Researcher: What is the target, and where does the binder sit?

Modeller: It is a Cajanus cajan ribonuclease H protein of the At1g65750 family, possibly just one domain. The site spans several strands and the helices and loops beside them. Nothing here has been assayed; all structures and effects on binding are predictions.

Researcher: The target sequence is: MGMGGAIRDCAGMWRGGFSRGASQGDALRAELLALEEGLSLCWEGGFQKVSCECDCLGAVTLLQDRSPNRDYLHKHYDVIRRVKKMLARDWVVYVSHIPREINSVAHTLASWGVRNLGSTVFWRSPPDFILLPLGRDCMS

The starting minibinder, 68 residues long, is: QRKKLKLSPKERKAFAEFEKIVEEKNRLRREGKDPAKVARLAAELARRFPEFRDWQGLQLVTSARARQ

Predicted structure:
């Protein structure tokens, strides 16, 4: 499995990106871990308002669920609980679903993680393989 | 500690306009409508409100892939 994400400011400028891969895993869990990592970077950066866009509808639905008392029944409760705690901190986070077709930067980073198993890799500047996807997502 | 903006009355008006443009840009992007306008609004934000760039309006995008 692989997960990845990127952070851009309001003007579209890259503020950071990350990717991680593991030999096995569940796509939903990988997406929740990507959300945790990305939100952690935003929080540590001191940002007060974040628009979070995710191409995994299942993850978005879980995080928007009005019945949080049933989370403990979920096989990924550990990650769901951590992400929901982060969303409840003193900031404004808007979580929404987007089609994968307009999320090519994050998808490319997740695919890179599949090919590069190990610890999370971070980029302060966009790597060369991201430059075309980055242009495409800004146009969509 | 988390950053908090201290804004004069004039700056509060500017910040409200900044936030409106950010929200419109993000809405258009999520709907997949008018990518040229999304790019134009992003350029307008960078030009008109450089002092607010670091404060908020971040976009986080995530994805995952499970199959080999």
């Amino acid at each position: 499995m692989g997960m990845g994400g990127a952070i851009r400011d309001c003007a579209g400028m890259w503020r950071g990106g990350f990717s991680r891969g593991a030999s096995q895993g569940d796509a939903l869990r990988a997406e929740l871990l990507a959300l945790e990592e990305g939100l952690s970077l935003c929080w540590e950066g001191g940002f007060q308002k974040v628009s979070c866009e995710c191409d995994c509808l299942g993850a978005v639905t879980l995080l928007q669920d009005r019945s949080p008392n049933r989370d403990y029944l979920h096989k990924h409760y550990d990650v769901i609980r951590r992400v929901k705690k982060m969303l409840a901190r003193d900031w404004v986070v808007y979580v929404s679903h987007i089609p994968r077709e307009i999320n090519s930067v994050a998808h490319t980073l997740a695919s890179w993680g599949v090919r590069n198993l190990g610890s999370t890799v971070f980029w302060r500047s966009p790597p060369d393989f991201i430059l075309l996807p980055l242009g495409r997502d800004c146009m969509s | 500690q988390r950053k908090k903006l201290k804004l004069s009355p004039k700056e509060r008006k500017a910040f409200a306009e900044f936030e409106k443009i950010v929200e419109e840009k993000n809405r258009l992007r999520r709907e997949g409508k008018d990518p040229a306008k999304v790019a134009r609004l992003a350029a307008e934000l960078a030009r008109r409100f450089p002092e607010f760039r670091d404060w908020q309006g971040l976009q986080l995008v995530t994805s995952a892939r499970a199959r080999q």

Would the binder mutant with W55Y and G57W be a stronger or a weaker candidate?

Modeller: Neither; it is predicted to be about equivalent, so the start remains the working design. Binder W55 originally grazes target F47 and Q48, while G57, in the binder's strand, forms backbone hydrogen bonds with target C10 and K49. The mutant cannot be placed reliably, so its contacts explain nothing.

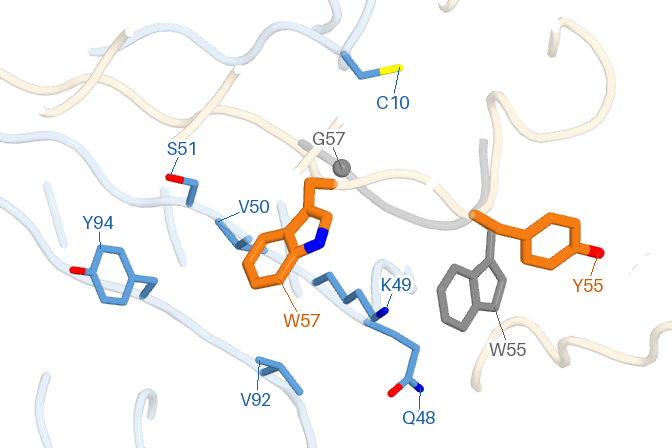
G57W and W55Y near target C10, Q48 and K49, with old side chains gray, new ones orange and target residues blue. Dashes in these pictures mark polar contacts in a single prediction; the text goes by what most predictions agree on, which may be fewer bonds.

Researcher: If we introduce R2K and L60G, should we expect improvement?

Modeller: No, expect no meaningful change, and neither is kept. Binder loop position 2 loses its hydrogen bonds to target W43 and F47, and strand position 60 loses its packing against target G38, L39 and C52. The binder shifts, and new contacts elsewhere may compensate.

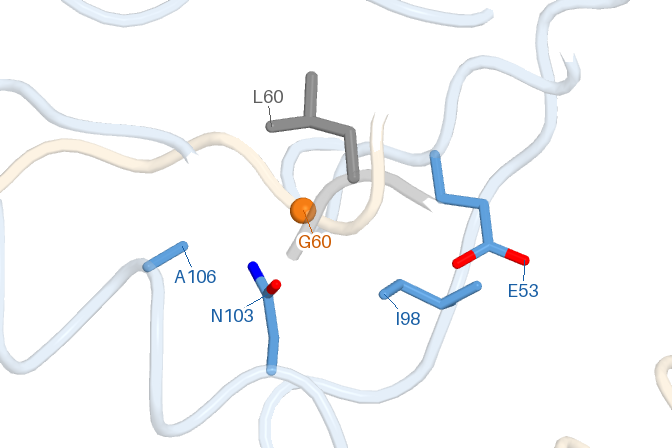
L60G near target E53, I98 and N103, with the old binder laid onto the new pose.

Researcher: I'm worried K25R, W55Y, G57V and Q59V might wreck binding. Should I be?

Modeller: No, predicted binding improves greatly, and this becomes the working design. Binder V57 adds packing against target I7, F47 and V50. Position 59 trades glutamine's hydrogen bonds to target R8 and E53 for packing against target I7, G38, C42 and C52. Binder Y55 pairs its backbone with target Q48 and K49, while R25 only brushes target C10, where lysine rested.

The valines inherit much of what binder L58 and L60 touched, suggesting that the strand slides by one residue. Valine suits both strands and hydrophobic surfaces, but no single substitution can take the credit.

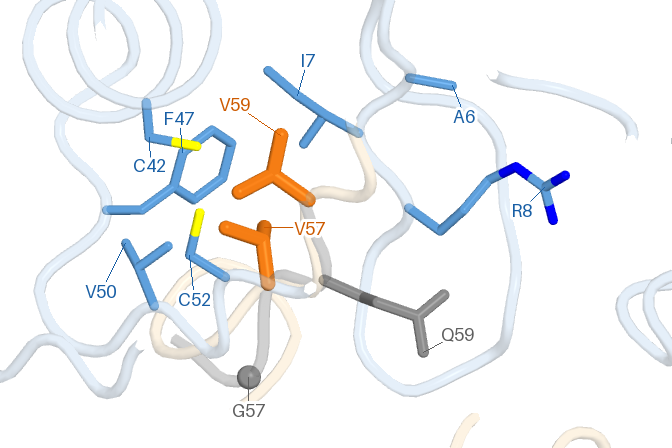
Q59V and G57V among target I7, C42, F47, V50 and C52.

Researcher: Would V59I make a stronger or a weaker candidate?

Modeller: Neither, by prediction, so valine stays. Isoleucine keeps the same contacts and also reaches target A6 and V50. The extra carbon apparently fits without adding much.

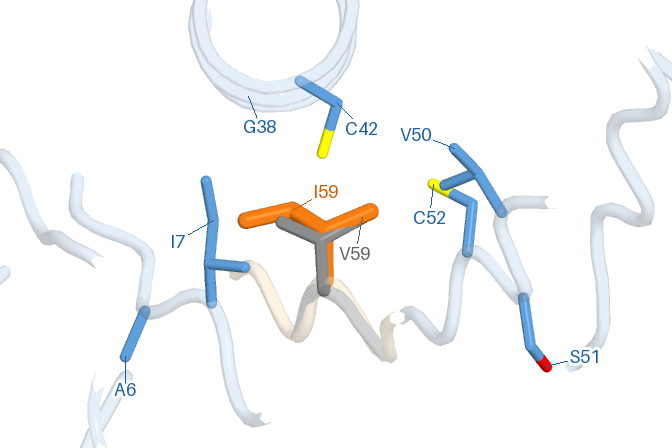
V59I beside target A6, I7, C42 and V50.

Researcher: Should we expect improvement from R2V, R29D, P35Y and S63L?

Modeller: No, expect a steep decline; all are dropped. In the working design, binder R2 bonds to the target backbone, R29 forms a salt bridge with target E53, P35 grazes target C138, and S63 hydrogen-bonds to target E31. Aspartate could repel target E53, and leucine lacks serine's hydroxyl, but without a dependable mutant structure these are guesses.

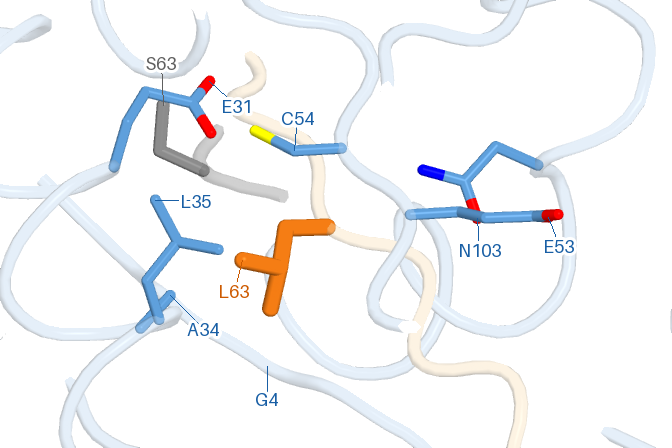
S63L near target E31, A34 and L35, with the mutant laid onto the earlier design's pose.

Researcher: Should I worry that V57W might wreck binding?

Modeller: Yes, binding is predicted to worsen sharply, so valine stays. Tryptophan leaves target I7 and F47 for a surface including target V92 and Y94, and loses the backbone bonds to target K49 and S51. The binder shifts, probably because the ring is too big for valine's place.

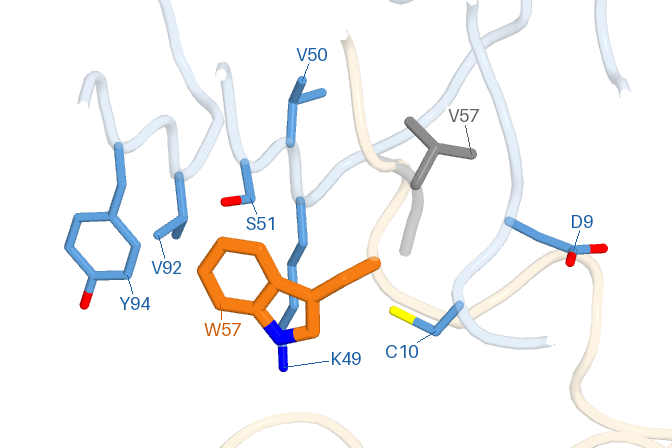
V57W beside target K49, V50, V92 and Y94.

Researcher: Is L60G alone a stronger or a weaker candidate?

Modeller: Neither; it is modelled as about equivalent and is not kept. Glycine gives up leucine's packing against target I98 and N103 but retains the backbone bond to target A6, so that packing seems dispensable.

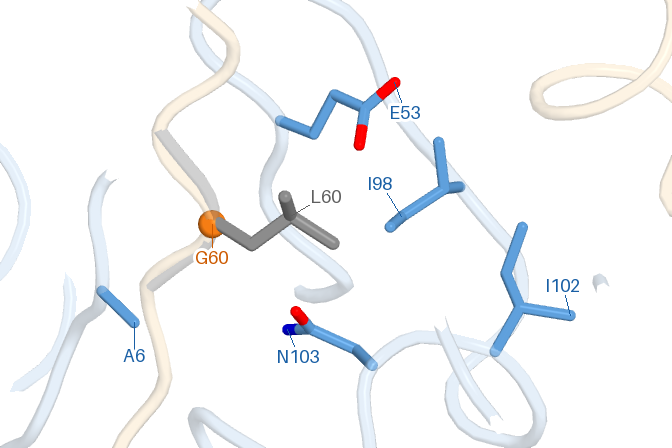
L60G near target A6, I98 and N103.

Researcher: If we introduce Y55W, should the binder improve?

Modeller: No, expect a decline, so tyrosine stays. Tryptophan holds on to target Q48 but loses both the packing and the backbone bond with target K49. The smaller ring may let this loop lie closer.

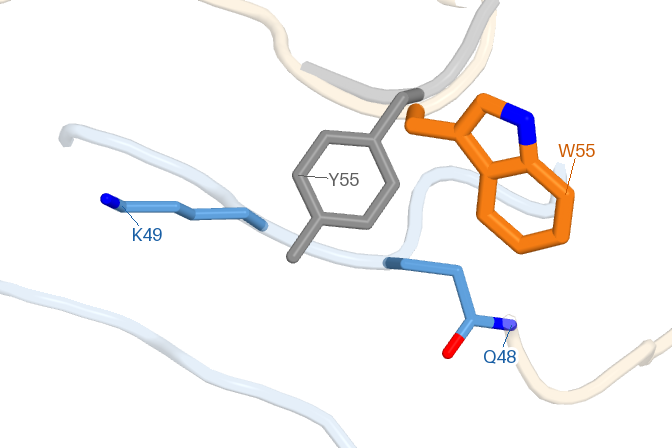
Y55W beside target Q48 and K49.

Researcher: I'm worried V59T might spoil binding. Should I be?

Modeller: No, predicted binding hardly changes, though valine is retained. Threonine leaves the hydrophobic patch, lying against target E53 and pairing its backbone with target R8 as the binder shifts. New hydrogen bonds from the binder's first helix may offset the loss.

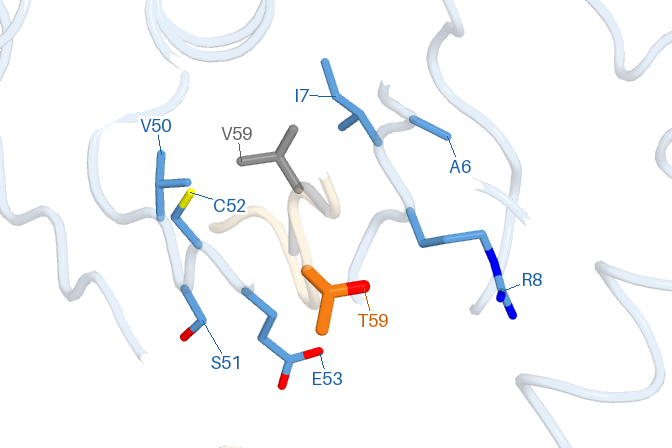
V59T near target I7, R8 and E53.

Researcher: Would F18R with Y55V be stronger or weaker?

Modeller: Much weaker, the prediction says, and both are discarded. Binder F18, in the first helix, normally rests on target C10, and Y55 on target Q48 and K49. Losing either ring could matter, but the mutant's placement is too uncertain to tell.

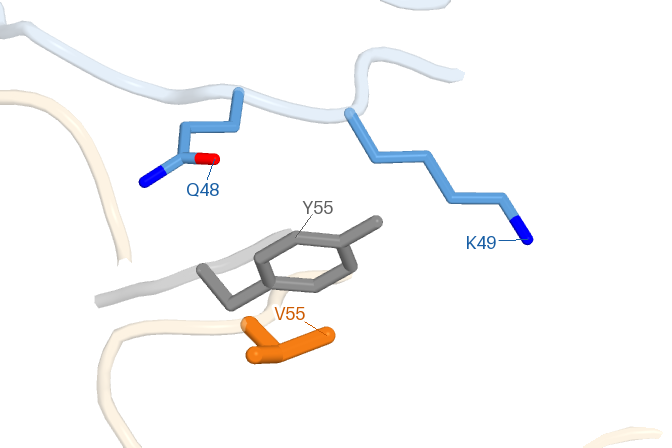
Y55V near target Q48 and K49, with the mutant laid onto the earlier design's pose.

Researcher: With R25F and V59Q, should we expect a gain?

Modeller: No, expect a large decline; neither is kept. Binder helix position 25 goes from glancing contacts to nothing steady. Binder Q59 abandons valine's hydrophobic patch to hydrogen-bond with target E53, and the binder moves. Threonine leaves that patch at no clear cost, so the departure alone cannot explain this.

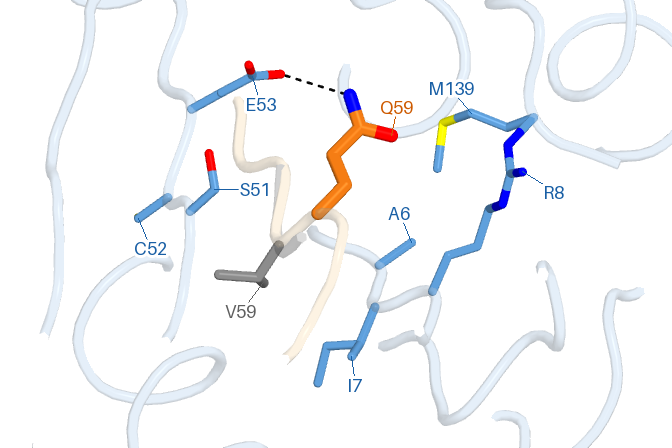
V59Q near target I7, R8 and E53.

Researcher: Should I worry about V22Y, S63R, A64W and R65I together?

Modeller: Yes, predicted binding is far worse, and the working design stands. Binder Y22 sits more firmly on target C10, W64 adds target H107 and V114, and I65 still touches target M1. Binder R63 loses serine's side-chain bond to target E31 and bridges to target D55, but approaches positively charged target R100. That exchange may hurt, though it isn't isolated.

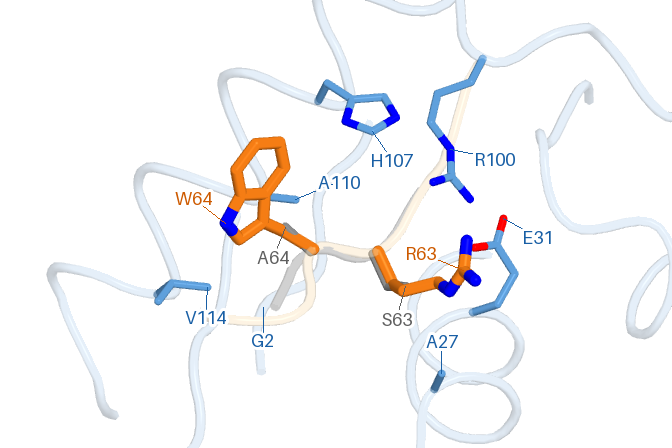
S63R and A64W near target E31, R100, H107 and V114.

Researcher: Would R30L with A42Q be a stronger or a weaker candidate?

Modeller: Far weaker, as modelled, so both are dropped. Binder R30, in the first helix, hydrogen-bonds to target S51 and forms a salt bridge with target E53; leucine can do neither. Binder Q42, in the second helix, touches target A11 as alanine does. Lost polar contacts or added bulk could be responsible.

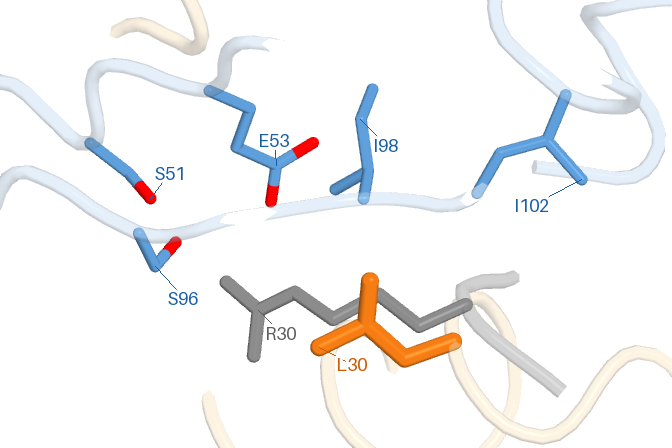
R30L near target S51, E53 and I98.

Researcher: If we introduce Q56E and L60S, should we expect improvement?

Modeller: Yes, improvement is expected, and both enter the working design. Binder E56 still lies against target K49 and adds a hydrogen bond to target S51. Binder S60 swaps leucine's packing for a hydrogen bond to target E53, while binder R30 loses its salt bridge there. Polar groups seem to suit this face of the strand, though the two effects can't be separated.

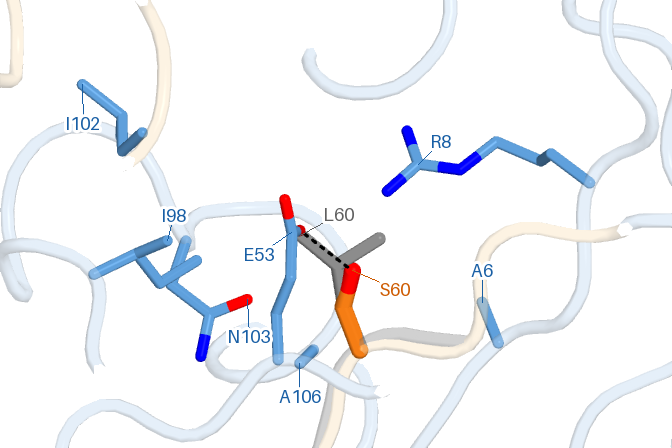
L60S near target A6, E53 and I98.

Researcher: I'm worried L5M and T62R might harm binding. Should I be?

Modeller: Yes, binding is predicted to worsen, so neither is kept. Binder loop position 5, previously without a steady contact, just brushes target Q48. Binder R62 replaces threonine's hydrogen bond to target D55 with a salt bridge and bonds to target H107, but repulsion from nearby target R100 may outweigh that.

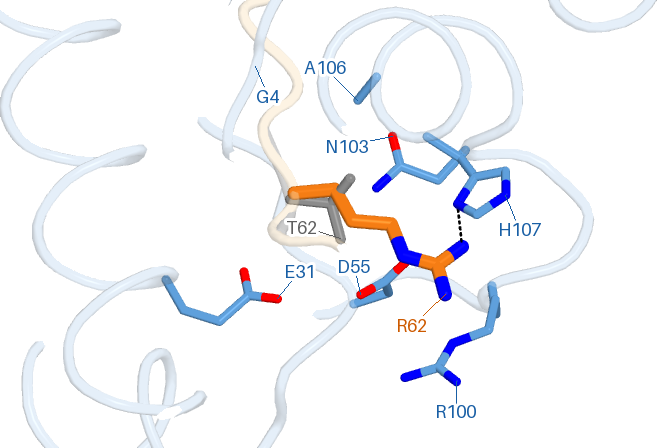
T62R near target D55, R100 and H107.

Researcher: Would A46G be a stronger or a weaker candidate?

Modeller: Stronger, by prediction, and it joins the working design. Alanine in the binder's second helix rests on target A11, which glycine only grazes. Elsewhere, binder R2 regains contact with target W43 and G46. The local contacts don't explain the gain.

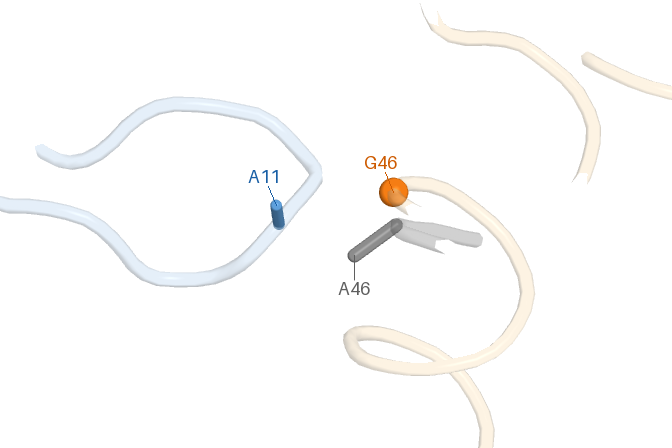
A46G beside target A11.

Researcher: Which design comes out best overall?

Modeller: That one, carrying K25R, A46G, W55Y, Q56E, G57V, Q59V and L60S. It is predicted to bind far better than the start, with a confidently modelled interface.

Its sequence is: QRKKLKLSPKERKAFAEFEKIVEERNRLRREGKDPAKVARLAAELGRRFPEFRDYEVLVSVTSARARQ

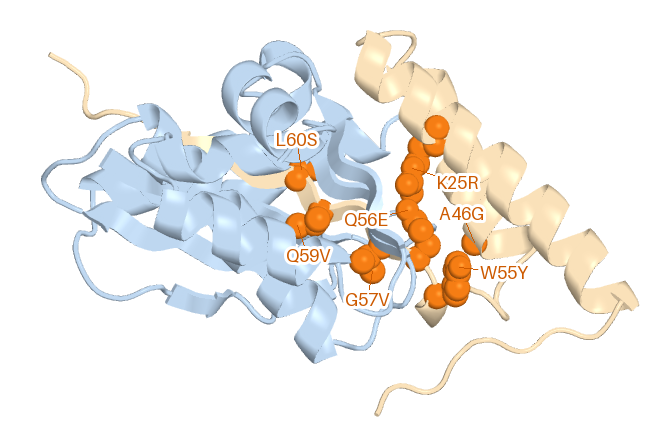
The final complex, with the target pale blue, the binder pale orange and side chains that differ from the start as orange spheres.

Researcher: So what does this target want from a binder?

Modeller: The predictions favor a strand that pairs its backbone with target strands on both sides. On one face, they favor compact hydrophobic side chains at binder positions 57 and 59, against target I7, C42 and their neighbors, although 59 also tolerates isoleucine and threonine. On the other, they favor glutamate at 56 together with serine at 60, hydrogen-bonding to target S51 and E53.

Outside the strand, they prefer tyrosine to tryptophan at binder position 55, and glycine to alanine at 46. Binder F18, R29, R30, T62 and S63 look worth keeping, though only combined substitutions support that. The predictions argue against tryptophan at binder position 57 and, less certainly, against arginine at 62 or 63, close to target R100.